Mutations in a minibinder directed at calmodulin from Eimeriorina

The target is calmodulin, a calcium-sensing protein, from Eimeriorina. Its site is a largely hydrophobic, helical surface bordered by loops and charged side chains.

Target sequence: MASTARLREAFALFDRDGDGELTASEALLALRSTGVVVSSEESDGMPASMSWEQFEGWVSKKMSGANPEADLIKSFKVFDTKGDGTLSTDELTQVIKTLGDLLTDDEVDKMIQDADPNKTGRINYAQFVKVLLSN

Starting binder, 68 residues: SNLNKIRKSLKEVRKVDEEEQDILFDIAFDLAYKLEEEYGDKELAKRYIFPLKIQKAAQKKIWKKENN

Predicted starting complex, target first:
Amino acid sequence: MASTARLREAFALFDRDGDGELTASEALLALRSTGVVVSSEESDGMPASMSWEQFEGWVSKKMSGANPEADLIKSFKVFDTKGDGTLSTDELTQVIKTLGDLLTDDEVDKMIQDADPNKTGRINYAQFVKVLLSN
Amino acid sequence: SNLNKIRKSLKEVRKVDEEEQDILFDIAFDLAYKLEEEYGDKELAKRYIFPLKIQKAAQKKIWKKENN
């Protein structure tokens, strides 16, 4: 995890014009030099230029959202064709079992019961992700 | 096929400890990414990458429950 001091140092190193701003490509290099992993999707969403304050804010937002929870929610969102933050229990079952029988039917049923205790037939997948990652 | 190899890797996950489970999932991800030329990024992600991420998380949850 990069500290603020290391981020500041990297920012200064890649600010080749010395104008107090980084281009998106310079910011990407600076982040990677500190050990921060940046996906292609994240890099596409970067501002064209960033001041130090914008860079630090972007990193802070990324660190709060760059955990397994955010990544799994994004993965489920691909299957959410309605865009309403839910999947049917059938859709969730299919996603869990897509590549074979890693999990047993009883294990899948238990997970769905835990995620949809009122048996509404719809699963809030952000909440389901929290269940998957809890212990 | 690469799909069959992915399925074989996943079948072994339940037979090994947590560290080896991570290795087997890494193998499955590597095999899935080799399908990128066949399916393109969007279809590859939907068919393989995102389900693999979800299945890995589900397996880790169950493994912790069974071993705690």

The binder lays helix 3 across target L72, S75, F76, F79, V95, I96, M111 and L132, while helix 1 meets the target loop holding L99 and L102. All structures, and all gains or losses in binding, are computed rather than measured. Each trial mutates the reference, meaning the best binder so far, and is compared with it.

If K46I, K64H and E66H are tested together in trial 1, the variant should come out behind the reference in predicted binding. In the reference, binder K46 rests against target V78 and F79, K64 grazes target N135, and E66 lies near the like-charged target E107. Removing that potential repulsion does not make the combination favorable, and the variant cannot be placed reliably enough to show why.

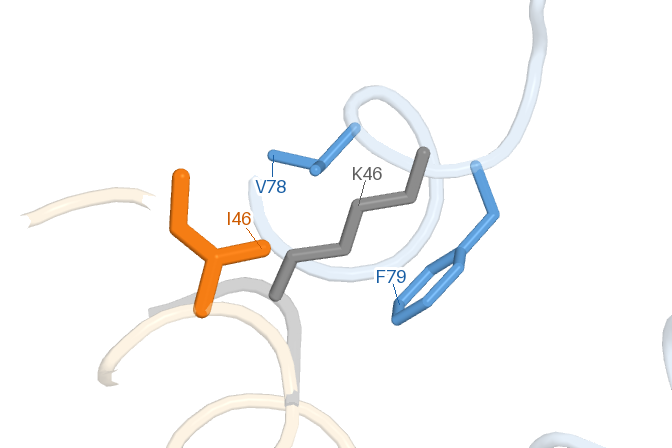
Binder mutation K46I beside target V78 and F79, with the old side chain gray, the new one orange and target residues blue. Each close-up shows one of several predicted models, with close polar atoms joined by dashes; the text counts only contacts that most of the models share.

In trial 2, the predicted grip of the R7W, E66H variant loosens sharply. Binder R7, on helix 1, only brushes target L99 beforehand, and the variant's position is uncertain. A bulky indole may fit poorly beside this loop, but its effect cannot be separated from that of E66H.

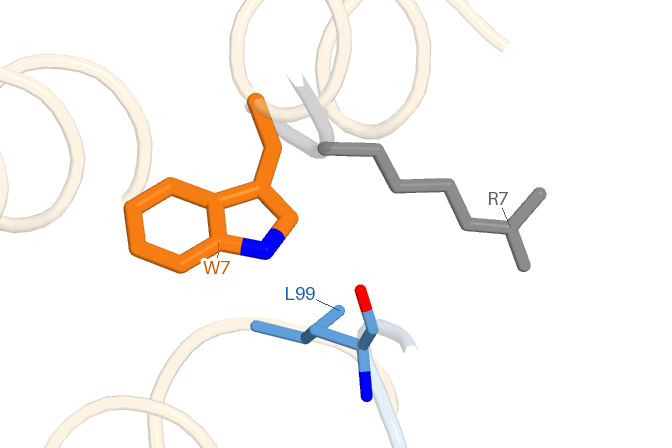
Binder mutation R7W beside target L99.

Trial 3 gives the binder Q55N, A57L, K61F and K65M, and it is predicted to underperform the reference by a wide margin. Binder Q55 originally hydrogen bonds to the backbone of target I96, A57 sits against target L72 and L132, and K61 hydrogen bonds to target V131 and S134. Position 65 has no lasting contact. No dependable complex emerges, though leucine could crowd the alanine's space and phenylalanine cannot replace lysine's hydrogen bonds.

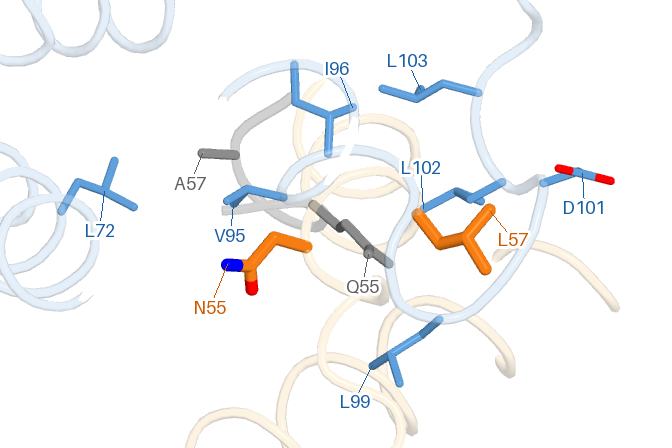
Binder mutations Q55N and A57L near target L72, I96 and L102.

When Y48V, F50M, Q55V and N68H are tested in trial 4, predicted binding comes out about level with the reference. Binder position 48 lets go of target L99, while M50 trades target V78 for F76 and V95. V55 gives up the hydrogen bond to target I96 but still touches it and reaches L102, and position 68 stays off the interface. New hydrophobic contacts may offset the losses, and the mutations are not kept.

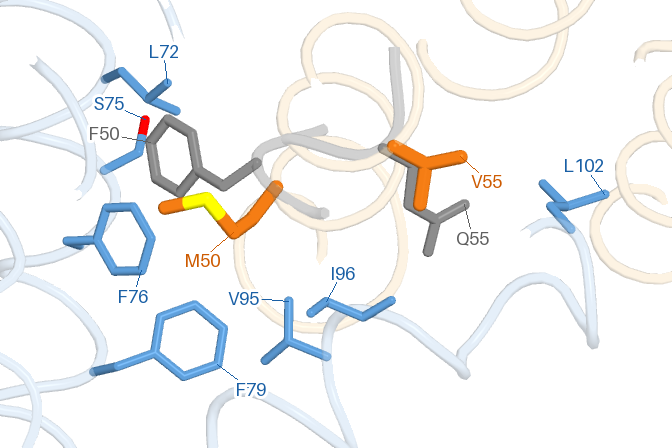
Binder mutations F50M and Q55V among target F76, F79, V95, I96 and L102.

The modelled grip of the R47I, F50S variant in trial 5 is far looser. In the reference, binder R47 skims target T98 and L99, and F50 covers target S75, V78 and F79. Serine's hydroxyl may suit this mostly nonpolar patch poorly, although no trustworthy placement is available and R47I could contribute.

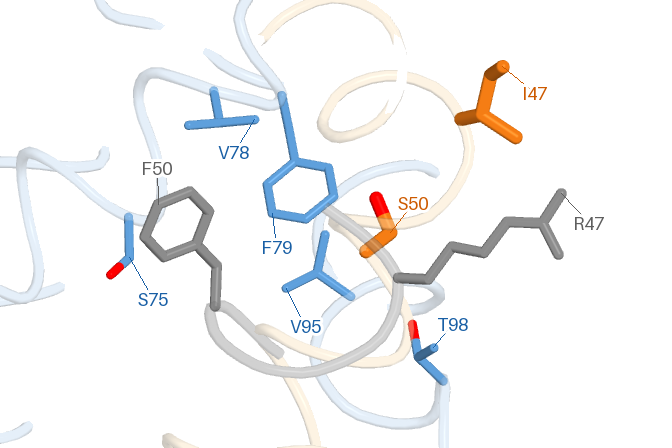
Binder mutations F50S and R47I near target S75, V78, F79 and T98.

Carrying K46P and F50L in trial 6, the binder roughly matches the reference in predicted binding. P46 keeps target V78 but loses F79, while L50 reaches target F76 and V95 much as methionine does. Position 50 thus appears not to need an aromatic ring. The starting binder remains the reference.

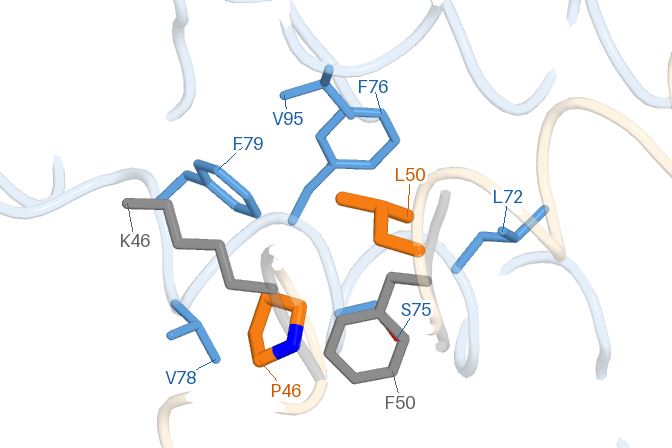
Binder mutations F50L and K46P near target F76, V78, F79 and V95.

Tested together in trial 7, D26N, Y48M, F50A and A58W should put the variant ahead of the reference, by prediction. Binder A58, on helix 3, touches target L103 and M111, and tryptophan extends that reach to K110, D114 and L132. The indole plausibly fills space that alanine leaves empty, though no trial isolates it. A50 retains the phenylalanine's neighbors, M48 only grazes target L99, and N26 on helix 2 meets target G35. All four mutations are carried forward.

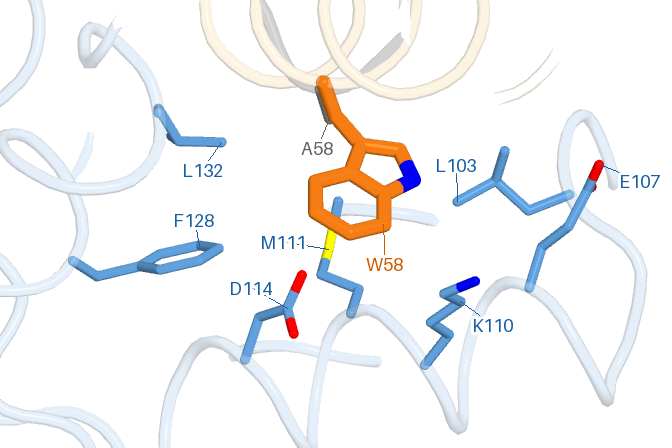
Binder mutation A58W among target L103, K110, M111, D114 and L132.

For the E36S, P51Y, K56D variant of trial 8, the computed grip loosens. In the reference, binder E36 hydrogen bonds to target S40, P51 nestles against target F79, V95 and T98, and K56 has no stable partner. Tyrosine may be too large or polar for that recess, and serine too short to reach target S40, but the variant's arrangement is unresolved.

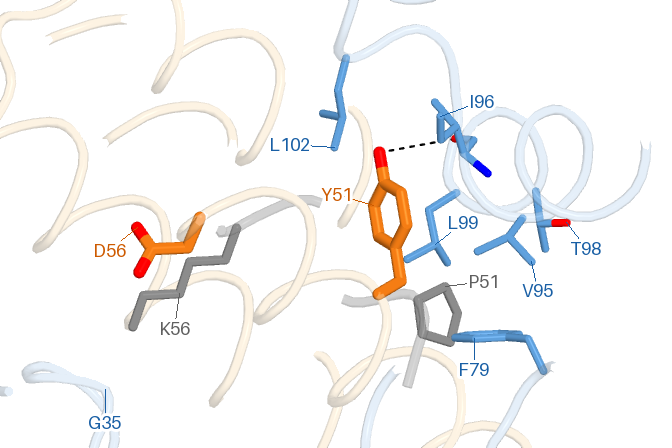
Binder mutations P51Y and K56D, with target F79, V95, T98 and L99.

With R7I, R14K, K53I and I54M in trial 9, the binder is expected to bind far more weakly than the reference. Beforehand, binder R7 and R14 hydrogen bond to the backbone of target L99 and L102, respectively. R14 also forms a salt bridge with target E107, K53 forms one with target D71, and I54 lies against target S75 and F76. With so much altered and no reliable complex, the loss cannot be assigned to one mutation.

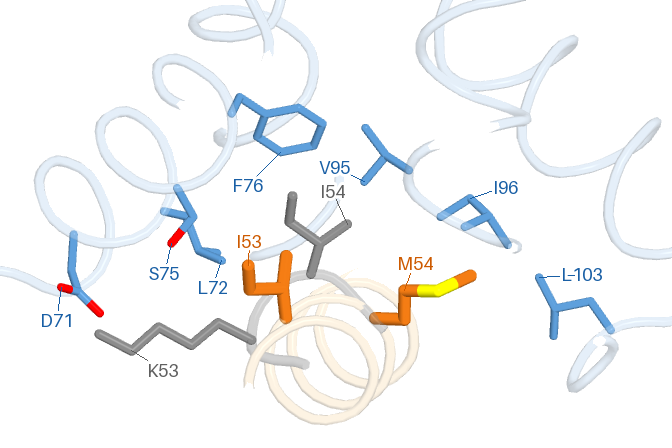
Binder mutations I54M and K53I near target D71, S75 and F76.

If P51L and Q55I are tested in trial 10, the variant should lead the reference in predicted binding. Binder L51 keeps target F79 and V95 and exchanges T98 for I96, L99 and L102. I55 gives up the hydrogen bond to target I96 and settles against L102 and L103. Aliphatic side chains probably suit this leucine-rich surface, and removing a proline may also steady helix 3. Both mutations enter the reference.

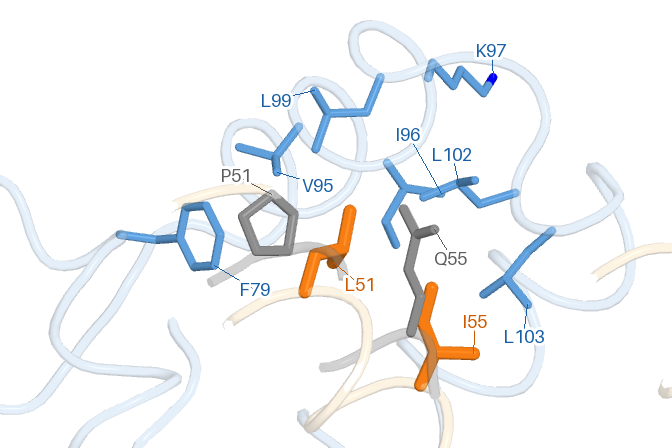
Binder mutations P51L and Q55I among target V95, I96, L99, L102 and L103.

In trial 11, the R7V, L10W, I54Y variant has a much weaker predicted grip. In the reference, binder R7 hydrogen bonds to the backbone of target G100, L10 touches target L102, and I54 fits against target S75, F76 and F79. Valine cannot make that bond, and the aromatic rings may not fit, although the variant's placement is too uncertain to confirm either explanation.

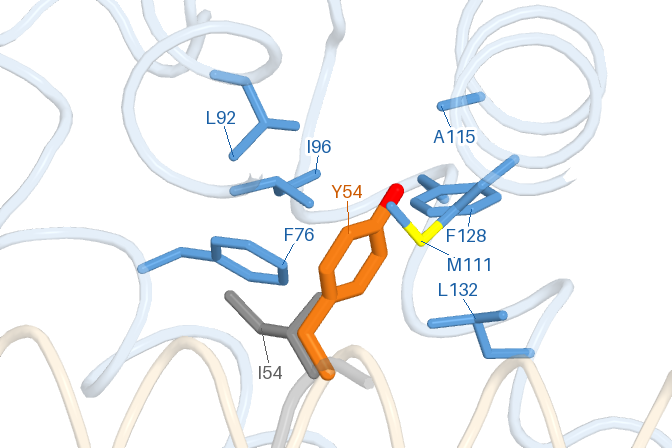
Binder mutation I54Y near target F76, I96, M111 and F128.

The binder carrying L10I, K11E and K53M in trial 12 is predicted to outperform the reference. I10 keeps its contact with target L102, position 11 stays clear of the target, and M53 exchanges the salt bridge with target D71 for contact with G35. That bridge appears dispensable, but the contacts do not explain the gain. All three mutations are retained.

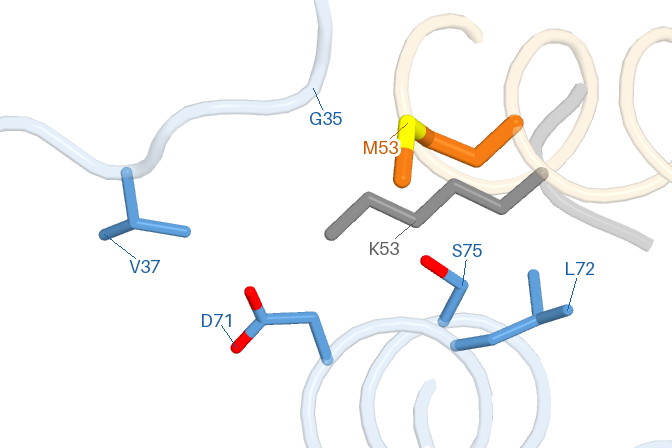
Binder mutation K53M near target G35 and D71.

If Q59F and K64R are tested in trial 13, predicted binding should come out ahead of the reference. Neither position, both on helix 3, has a persistent contact beforehand. Binder F59 now lies against target L103 and E107, and R64 hydrogen bonds to the backbone of target L132 and S134. The ring probably covers more nonpolar surface, while the guanidinium group secures the target's C-terminal end. This variant becomes the reference.

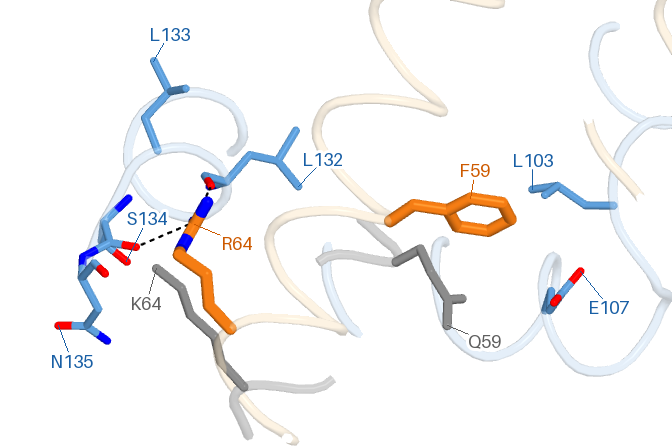
Binder mutations K64R and Q59F near target L103, E107, L132 and S134.

The computed grip of the R7I, I10A, I54V, K61R variant in trial 14 slackens greatly. Binder I7 only skims target D101 and L102, where arginine sits closely, while A10 still touches L102. V54 keeps target F76 but loses S75, F79 and M111. R61 trades the hydrogen bond to target S134 for one to the V131 backbone and a salt bridge with D114. The new bridge seemingly cannot compensate for the thinner packing.

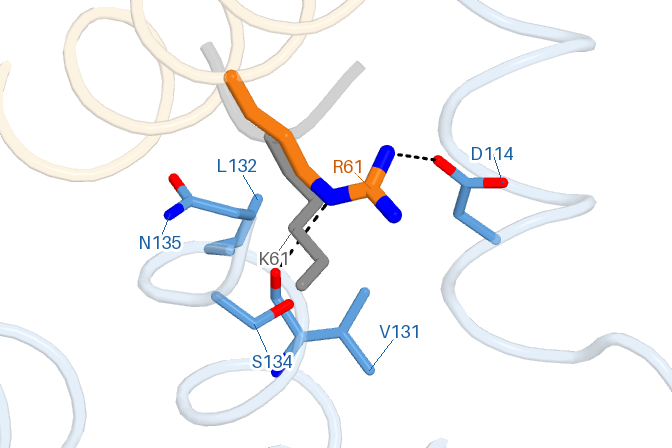
Binder mutation K61R near target D114, V131, L132 and S134.

Bearing I55L, F59R and R64K in trial 15, the binder is predicted to underperform the reference. L55 adds contact with target M111, and R59 replaces the ring's packing with a salt bridge to target E107. K64 loses the arginine's backbone hydrogen bonds and only brushes target N135. The losses at binder positions 59 and 64 plausibly outweigh the additions.

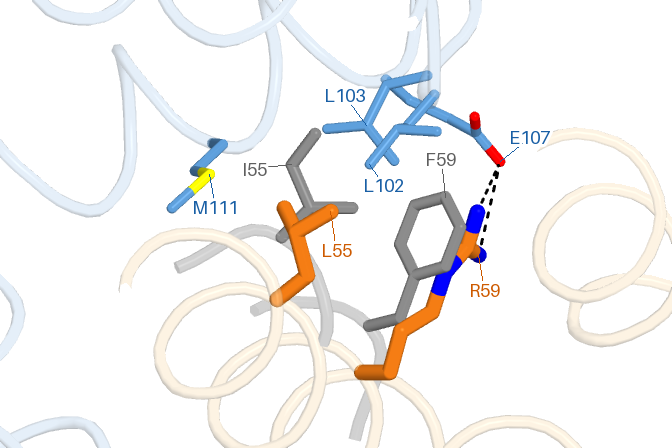
Binder mutations I55L and F59R near target L102, L103, E107 and M111.

When I54L and F59L are tested in trial 16, predicted binding falls behind the reference. Binder L54 no longer reaches target M111, and L59 keeps target L103 but loses E107. The hydrogen bonds from binder K61 and R64 to the target's C-terminal end also lapse. Both positions remain hydrophobic, so side-chain shape probably matters.

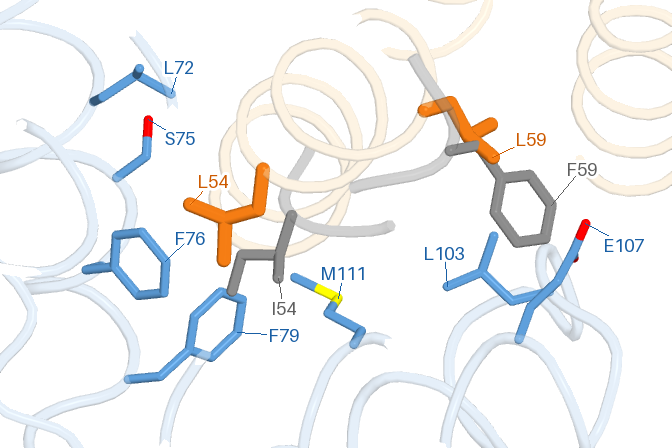
Binder mutations I54L and F59L near target F76, L103, E107 and M111.

The best design overall comes from trial 13 and combines L10I, K11E, D26N, Y48M, F50A, P51L, K53M, Q55I, A58W, Q59F and K64R. It is predicted to bind far better than the starting binder, with a confidently modelled interface.

Final binder: SNLNKIRKSIEEVRKVDEEEQDILFNIAFDLAYKLEEEYGDKELAKRMIALLMIIKAWFKKIWRKENN

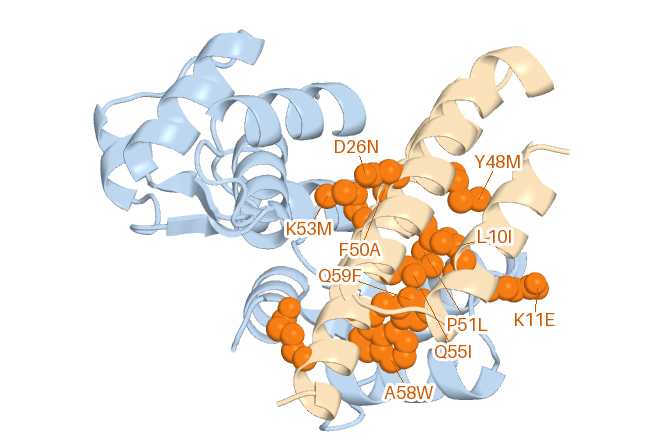
The whole final complex, with the target pale blue, the binder pale orange and side chains that differ from the start as orange spheres.

For this target, the predictions favor a hydrophobic face on binder helix 3, with aliphatic L51 and I55 against the target surface from V95 to L103, and I54 reaching target F76, F79 and M111. They also favor small A57 against target L72 and L132, large W58 beside target M111 and D114, and aromatic F59 over target L103 and E107. Binder position 50 accepts nonpolar side chains of varied size. At the edges, the favored design has binder R7, I10 and R14 holding the target loop around L102, with K61 and R64 hydrogen bonding to the target's C-terminal end.

The predictions argue against replacing binder R7 or I54, and against serine at 50 or tyrosine at 51, although each was changed only alongside other mutations. They also suggest that adding a salt bridge is poor compensation for losing close packing.